The target is a helix-turn-helix transcriptional regulator from an uncultured Acetatifactor species, possibly a single domain of it: MLRRQIMNNPQFTWTVAKMAEQLHVSPGHLQLLYKQQFGLSCMDDVIACRIRKAKDLLLYTDHGISEIAEQYGYLYIEHFCRQFRKNTGMTPSQFRNTNSP

The starting design is a helical minibinder of 87 residues: SFVDLLIELVEEKEKEYGEEFKEAREALEAAGDDLQKLIPIIIDLYDKFGNQVNEIMTKLAKEAEKPDAPKELVEFLEALKKHMAKN

This is the structural model for those sequences.
């Protein structure tokens, strides 16, 4: 249930506190249950979903890198690029240039 | 100083999120005004808790926009962005 909401709405400002409140559990209990069931933290899952959606925008639209970063709530484009690099091995610009049809 | 504000903002998050923000607060207190030590501490938090750190950074950015903003705060924010761009 929660994971599907994350996957469908990665642009939402997800925090552990908001997720725990929605499920009526403590933040600590949420973190434990989520990792036991899915093998990664809930915030790591949010990041992974954002990167997956960003890849689609890079490949199939002409949206600018800063536009994509803003869409997913990154205050600094540099932070978005860093997170994208850590998850894919390359910058958003490199990804678009290498993989676009 | 802006470091005192930064420590206060991290301490507020520590009350909600515990261990990682506690470790960061202690490291910030030990680093003092040394930008070379402050930056990696904040980057590590950003990698793990981006949305929560965004709240902190938004407040610091608003302080940096004020006419009487400490020059050190403006320099810290620019150095942080530069570090993320390179690494």
């Amino acid at each position: 249930m929660l994971r599907r909401q994350i996957m469908n709405n990665p642009q939402f400002t997800w925090t552990v506190a908001k997720m725990a409140e929605q499920l009526h559990v403590s933040p600590g209990h949420l973190q434990l249950l989520y990792k036991q069931q899915f093998g990664l933290s809930c915030m790591d899952d949010v990041i992974a979903c954002r990167i997956r959606k960003a890849k689609d925008l890079l490949l199939y639209t002409d949206h600018g890198i800063s536009e994509i970063a803003e869409q997913y709530g990154y205050l600094y484009i540099e932070h978005f690029c860093r997170q994208f690099r850590k998850n894919t091995g390359m910058t958003p610009s490199q990804f678009r240039n290498t993989n676009s049809p | 100083s802006f470091v005192d504000l930064l420590i206060e903002l991290v301490e507020e998050k520590e009350k909600e999120y515990g261990e990682e923000f506690k470790e960061a607060r202690e490291a910030l207190e030990a680093a003092g005004d040394d930008l070379q030590k402050l930056i990696p501490i904040i980057i590590d938090l950003y990698d793990k808790f981006g949305n929560q750190v965004n709240e902190i950074m938004t407040k610091l950015a608003k302080e940096a926009e004020k006419p009487d903003a400490p020059k050190e705060l403006v320099e810290f924010l620019e150095a942080l962005k530069k570090h993320m761009a390179k690494n």

The site combines two target loops, around T13 and Y76, with a helical surface bearing E78, H79, R82, R85 and K86. The binder meets it mainly through helices 3, 4 and 5, with a smaller contact from helix 1. All structures and binding changes here are computed, and none is confirmed by measurement. Each candidate is built on, and compared with, the current lead, initially the starting design.

The first candidate is N51A/N54D/A85Q. In helix 4, binder N51 rests on target T13 and hydrogen-bonds to R50 and the W14 backbone, while binder N54 bonds to the backbone of target G73. Binder A85 grazes target E78 and R85. Predicted binding after these mutations is reduced. No reliable pose emerges, but the loss of two hydrogen-bonding amides is a plausible cause.

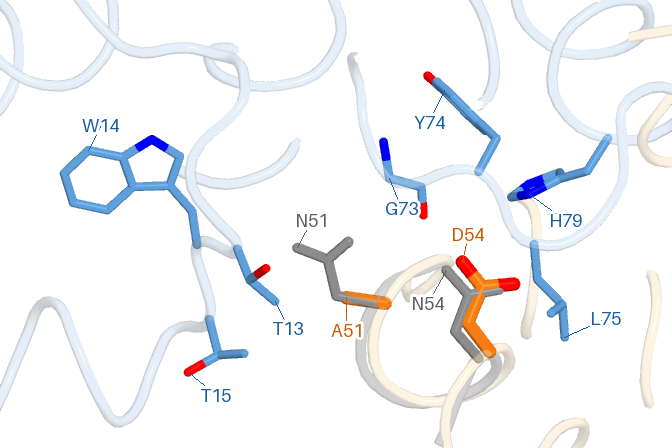
N51A and N54D, overlaid on the earlier pose near target T13, W14 and G73, with old side chains gray, new ones orange and target residues blue. Each close-up shows one of several predicted models, with close polar atoms joined by dashes; the text follows the consensus of the predictions, so the two can differ.

Y46F/M57Y/M84N alters three binder residues that lie against target Y76. Y46 also touches target H79, and M84 reaches target E78, H79 and R82. In silico, this should lower affinity. The complex is uncertain, though a short, polar asparagine seems ill suited to the broad surface methionine covers.

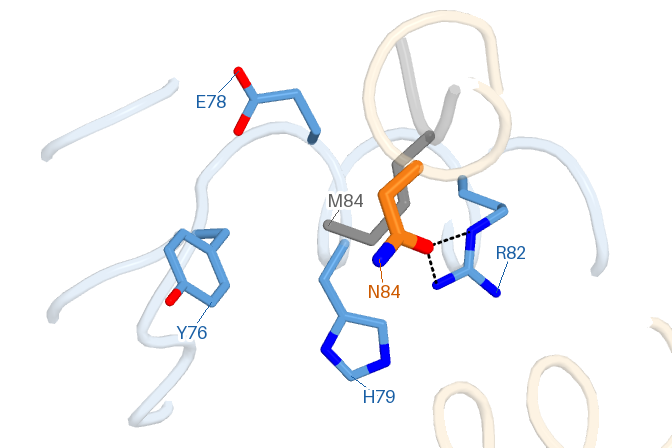
M84N beside target Y76, E78, H79 and R82.

D47M/K48E changes helix 3, where binder D47 forms a salt bridge with target R82 and leans on K86, and binder K48 brushes target M43. The prediction is a probable impairment. Without a trustworthy pose, the simplest inference is that methionine cannot replace a carboxylate facing two basic residues.

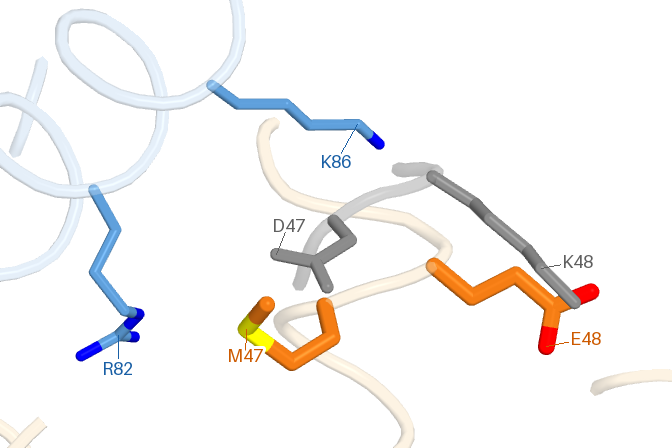
D47M and K48E near target R82 and K86.

Y46L/N51D/M84W replaces the binder's two contacts with target H79, along with the asparagine beside target R50. The model estimates diminished binding and cannot place the binder securely. Tryptophan may be too bulky at position 84, but the three effects are inseparable.

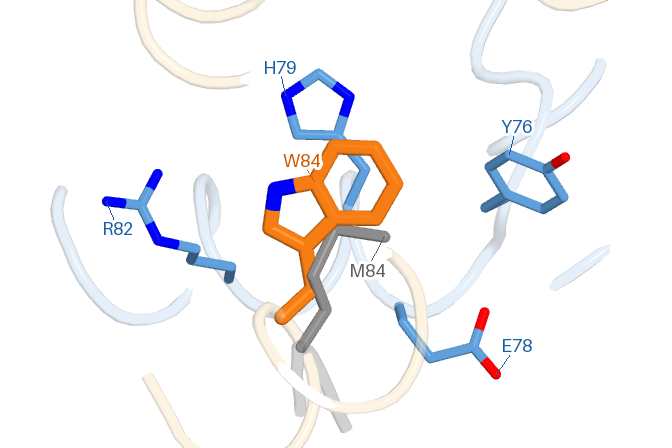
M84W with target Y76, E78, H79 and R82.

Y46P/K81R changes the binder tyrosine on target Y76 and H79, and the helix 5 lysine on target Y76 and E78. Computed binding falls, and the pose is unresolved. Arginine keeps the charge, so suspicion rests on proline, which removes the ring and may distort helix 3.

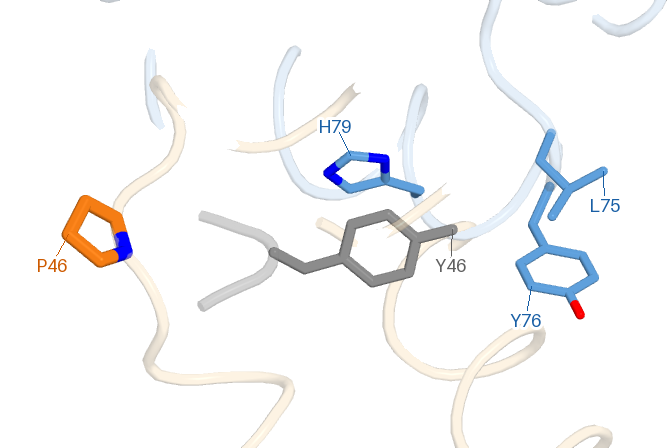
Y46P overlaid on the earlier pose, near target L75, Y76 and H79.

L38A/N51D/E65S pairs a change at the binder asparagine facing target T13, W14 and R50 with two at positions lacking steady target contact. In silico, affinity should drop. No dependable complex forms, and the contacts do not reveal why.

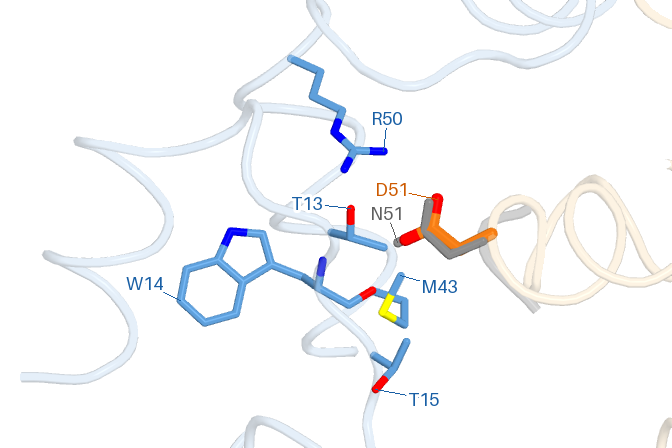
N51D overlaid on the earlier pose, near target T13, W14 and R50.

G50L/A85R enlarges two small binder residues: G50 in helix 4 just reaches target H79, and A85 in helix 5 skims target E78 and R85. The model calls this a probable improvement, and it becomes the current lead. Binder L50 packs against target Y74, and binder R85 forms a salt bridge with target E78. Binder D47 gains hydrogen bonds to target H79 and Q83, and binder Y17 settles on target T15, although binder N51 loses its bonds to target W14 and R50. Both added hydrophobic packing and charge pairing could contribute.

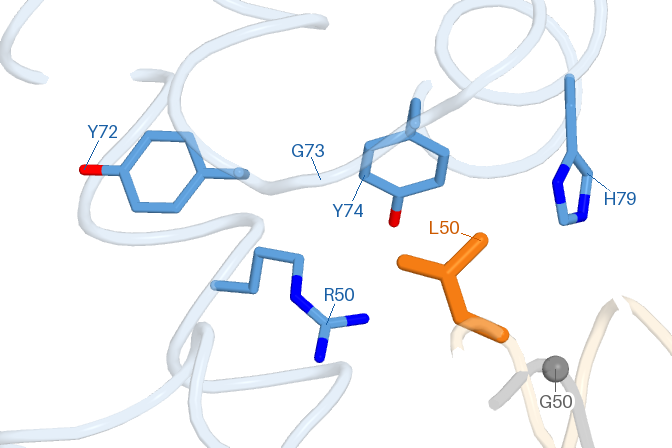
G50L among target R50, Y72, Y74 and H79.

Y17L/N51D/L80M follows. Binder Y17 lies on target T15, binder N51 now contacts only target T13, and binder L80 has no lasting partner. The model estimates boosted binding, so all three mutations are carried forward. Binder D51 makes a salt bridge with target R50, and binder L17 packs on target V16, its backbone bonding to Q31. Binder F49 also meets target M43, while M80 stays out of contact. The salt bridge is an attractive explanation, but N51D appeared in two earlier losing candidates, so any benefit seems to depend on accompanying residues.

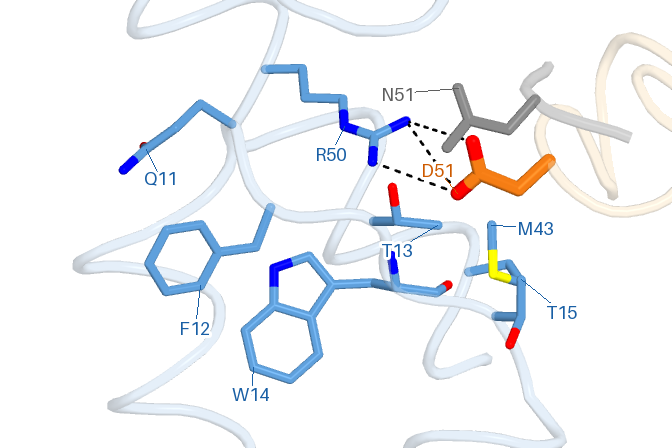
N51D beside target T13, W14, T15 and R50.

K81G/R85T/K86R reworks helix 5. Binder K81 covers target Y76 and E78, binder R85 pairs with that same glutamate, and binder K86 has no steady contact. Predicted binding is sharply reduced, with no credible pose. Target E78 would lose both positive neighbors, and glycine may loosen the helix.

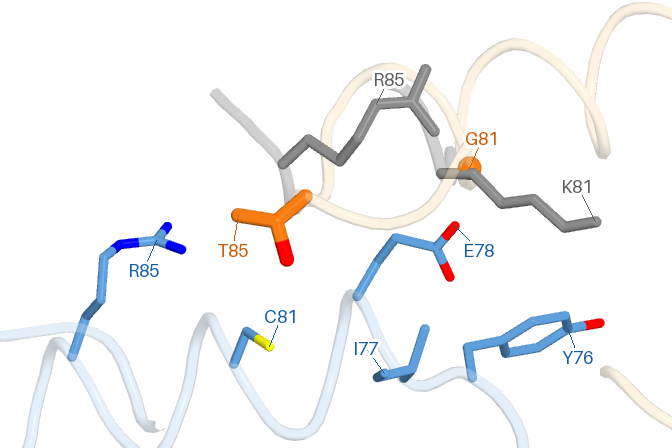
R85T and K81G overlaid on the earlier pose, near target Y76, E78 and R85.

Y46L/N54D/M84W changes both binder contacts with target H79 and the amide bonded to target G73. In silico, this should lower affinity substantially. The binder's position is uncertain. Y46L and M84W have now lost together twice, and aspartate, unlike asparagine, could not donate a hydrogen bond to a backbone carbonyl.

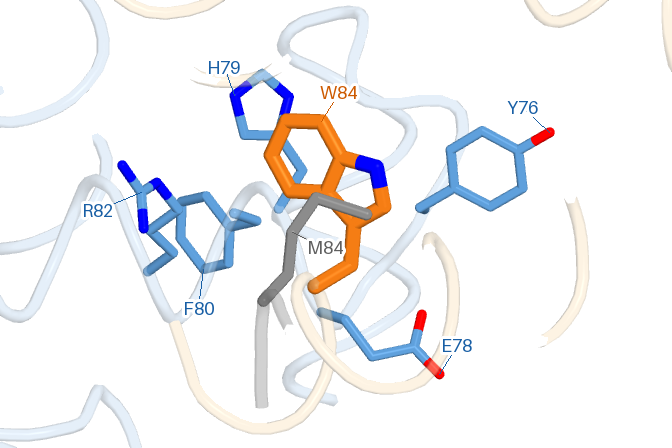
M84W overlaid on the earlier pose, near target Y76, H79 and R82.

L38A/K48M/A61K acts at the margins. Binder L38 has no stable target contact, K48 grazes target M43 and I47, and A61 grazes target Y76. A probable improvement is predicted, making this the current lead. The new side chains remain peripheral, with binder K61 only brushing target L75 and Y76. Binder D51 gains packing on target T15, while binder Y46 leaves target Y76. These shifts do not clearly explain the gain, and L38A also occurred in a losing candidate.

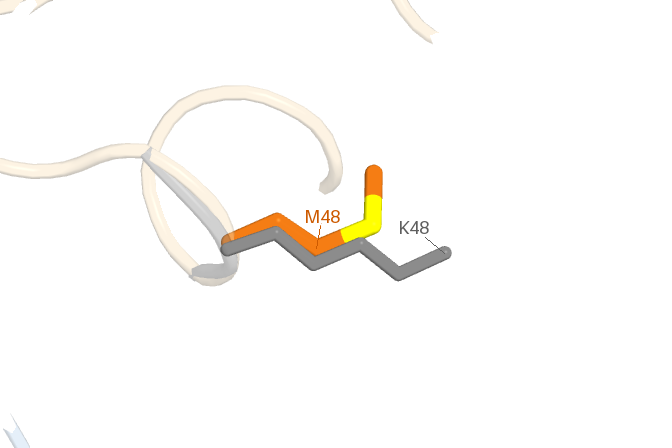
K48M, with no target residue close enough to be drawn.

Y46Q/D47L/K81E alters binder Y46 on target H79, binder K81 on target Y76 and E78, and binder D47, which now bridges target R82 and K86 and hydrogen-bonds to H79 and Q83. The model estimates greatly diminished binding and finds no convincing arrangement. Leucine would forfeit both salt bridges, and glutamate would put like charge beside target E78.

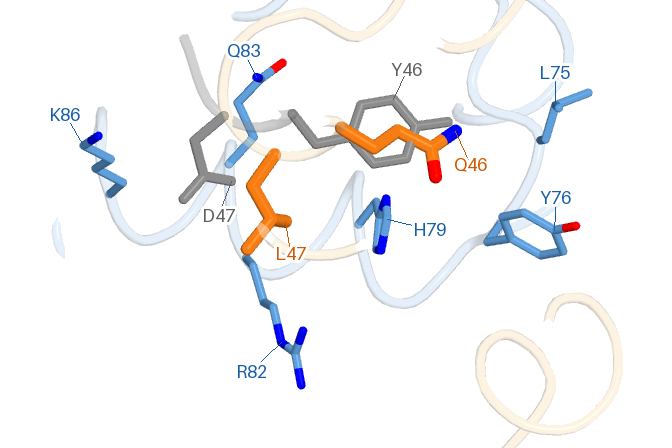
D47L and Y46Q near target Y76, H79, R82 and K86.

L17W/M57Y places aromatic rings where binder L17 meets target V16 and binder M57 meets target Y76. Computed binding is much weaker, and the pose is indeterminate. Crowding is possible at either position, though 17 previously held tyrosine and M57Y recurs from another loss.

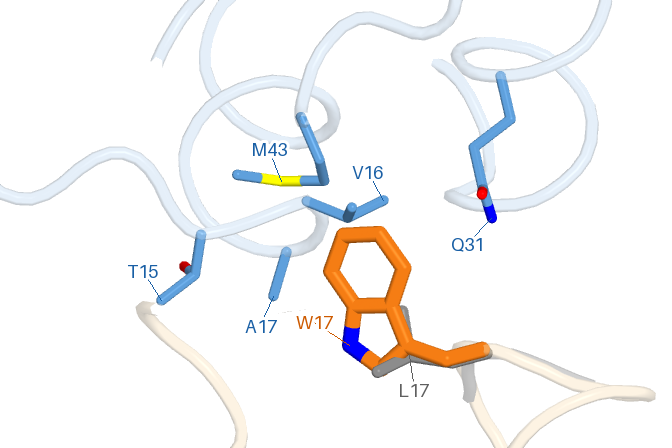
L17W overlaid on the earlier pose, near target V16, A17 and Q31.

T58M/K61I/M84D changes two binder residues that skirt target L75, plus the methionine spanning target Y76, E78, H79 and R82. In silico, affinity should fall steeply. No pose is well supported, but aspartate would plausibly sacrifice packing and repel target E78.

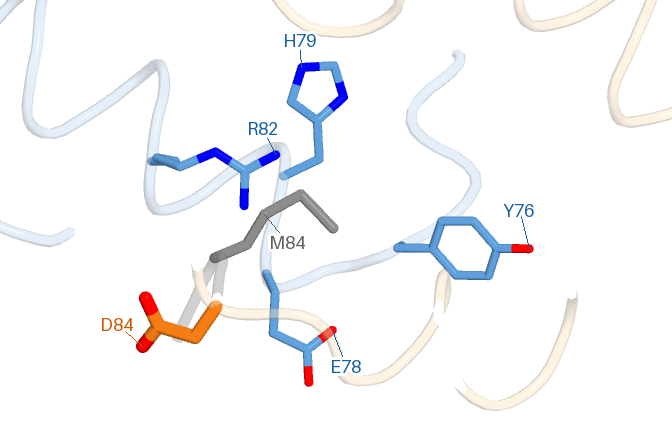
M84D beside target Y76, E78, H79 and R82.

Y46V/D47Q replaces the binder ring on target H79 and the carboxylate paired with target R82 and K86. The prediction is a probable, severe impairment, without a settled complex. Glutamine is polar but uncharged, suggesting that charge matters here, although valine's smaller surface and weak helix preference could also be responsible.

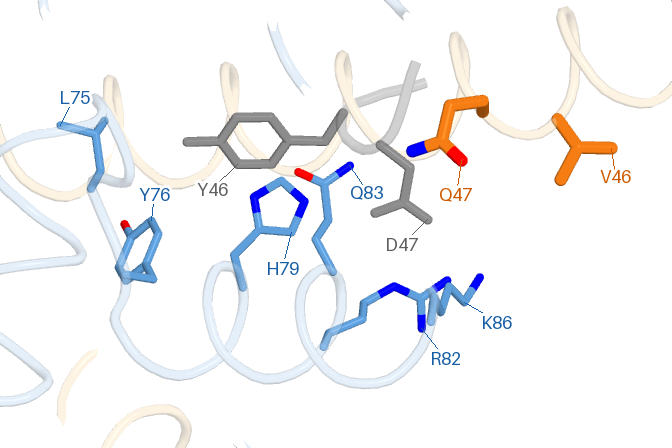
D47Q and Y46V overlaid on the earlier pose, near target H79, R82 and K86.

E16K/E55Q/T58D modifies binder E16, which rests on target P27 from helix 1, and binder E55 and T58, which lightly touch target T15 and L75 respectively. The model estimates markedly diminished binding and leaves the pose in doubt. Such modest contacts do not account for the loss, though all three mutations alter charge.

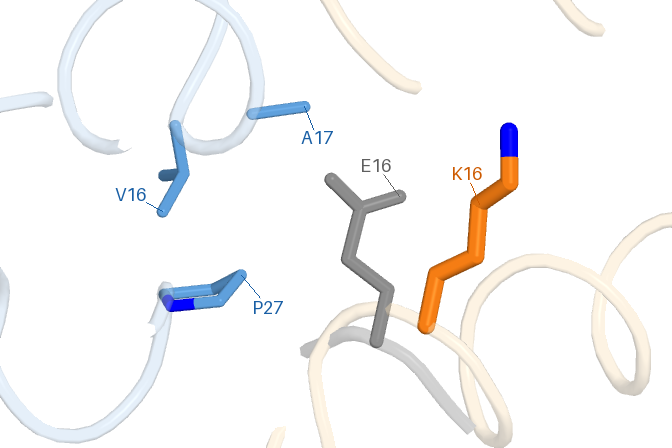
E16K overlaid on the earlier pose, near target V16, A17 and P27.

E16K/M84L combines the charge reversal beside target P27 with a branched replacement for binder M84, which covers target Y76, E78, H79 and R82 and bonds through its backbone to target R85. Predicted binding is strongly reduced. Binder K16 scarcely reaches target P27, and binder L84 keeps target Y76, E78 and H79 but loses R82 and R85. Binder Y46 regains target Y76, while binder I43 and D51 lose packing on target R82 and T15 respectively. Methionine's reach may matter, but E16K, present in two large losses, could equally be responsible.

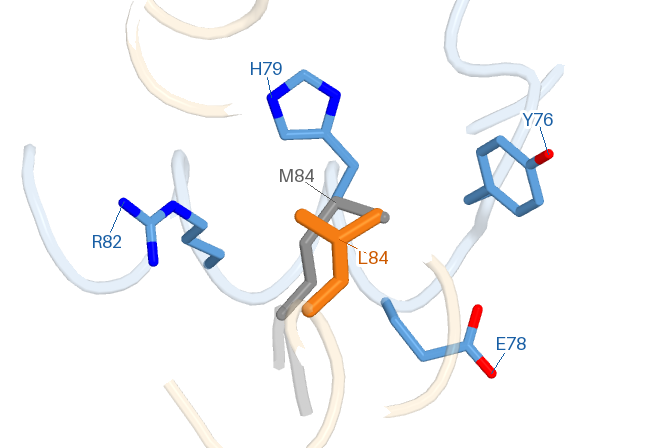
M84L beside target Y76, E78, H79 and R82.

The best design overall carries Y17L/L38A/K48M/G50L/N51D/A61K/L80M/A85R. It has a confidently modelled interface and is predicted to bind far better than the start: SFVDLLIELVEEKEKELGEEFKEAREALEAAGDDLQKAIPIIIDLYDMFLDQVNEIMTKLKKEAEKPDAPKELVEFLEAMKKHMRKN

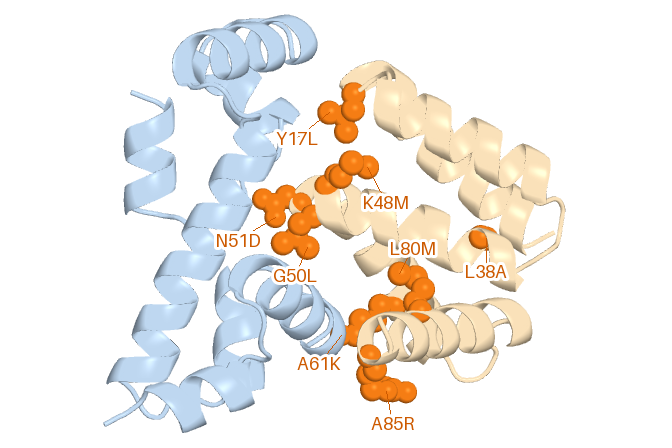
The final complex, with the target pale blue, the binder pale orange and side chains differing from the start as orange spheres.

Against this target, the predictions favor complementary charges around a packed center. Acidic binder residues suit the basic patches: D44 and D47 at target R82, D47 also at target K86, and D51 at target R50. Target E78 favors long, basic side chains at binder positions 81 and 85. Between these, binder L50 meets target Y74, Y46 meets target H79, and flexible M57 and M84 cover target Y76, with M84 extending to target R82. Binder N54 supplies an amide for the target G73 backbone, while binder E16 and L17 hold the edge at target P27 and V16.

The predictions disfavor removing the charge at binder position 47, making 54 or 81 acidic, placing lysine at 16 or tyrosine at 57, and replacing Y46 or M84 with any residue tried. Because every candidate combines mutations, these preferences are inferences, best supported where losses recur, at positions 46, 47 and 84.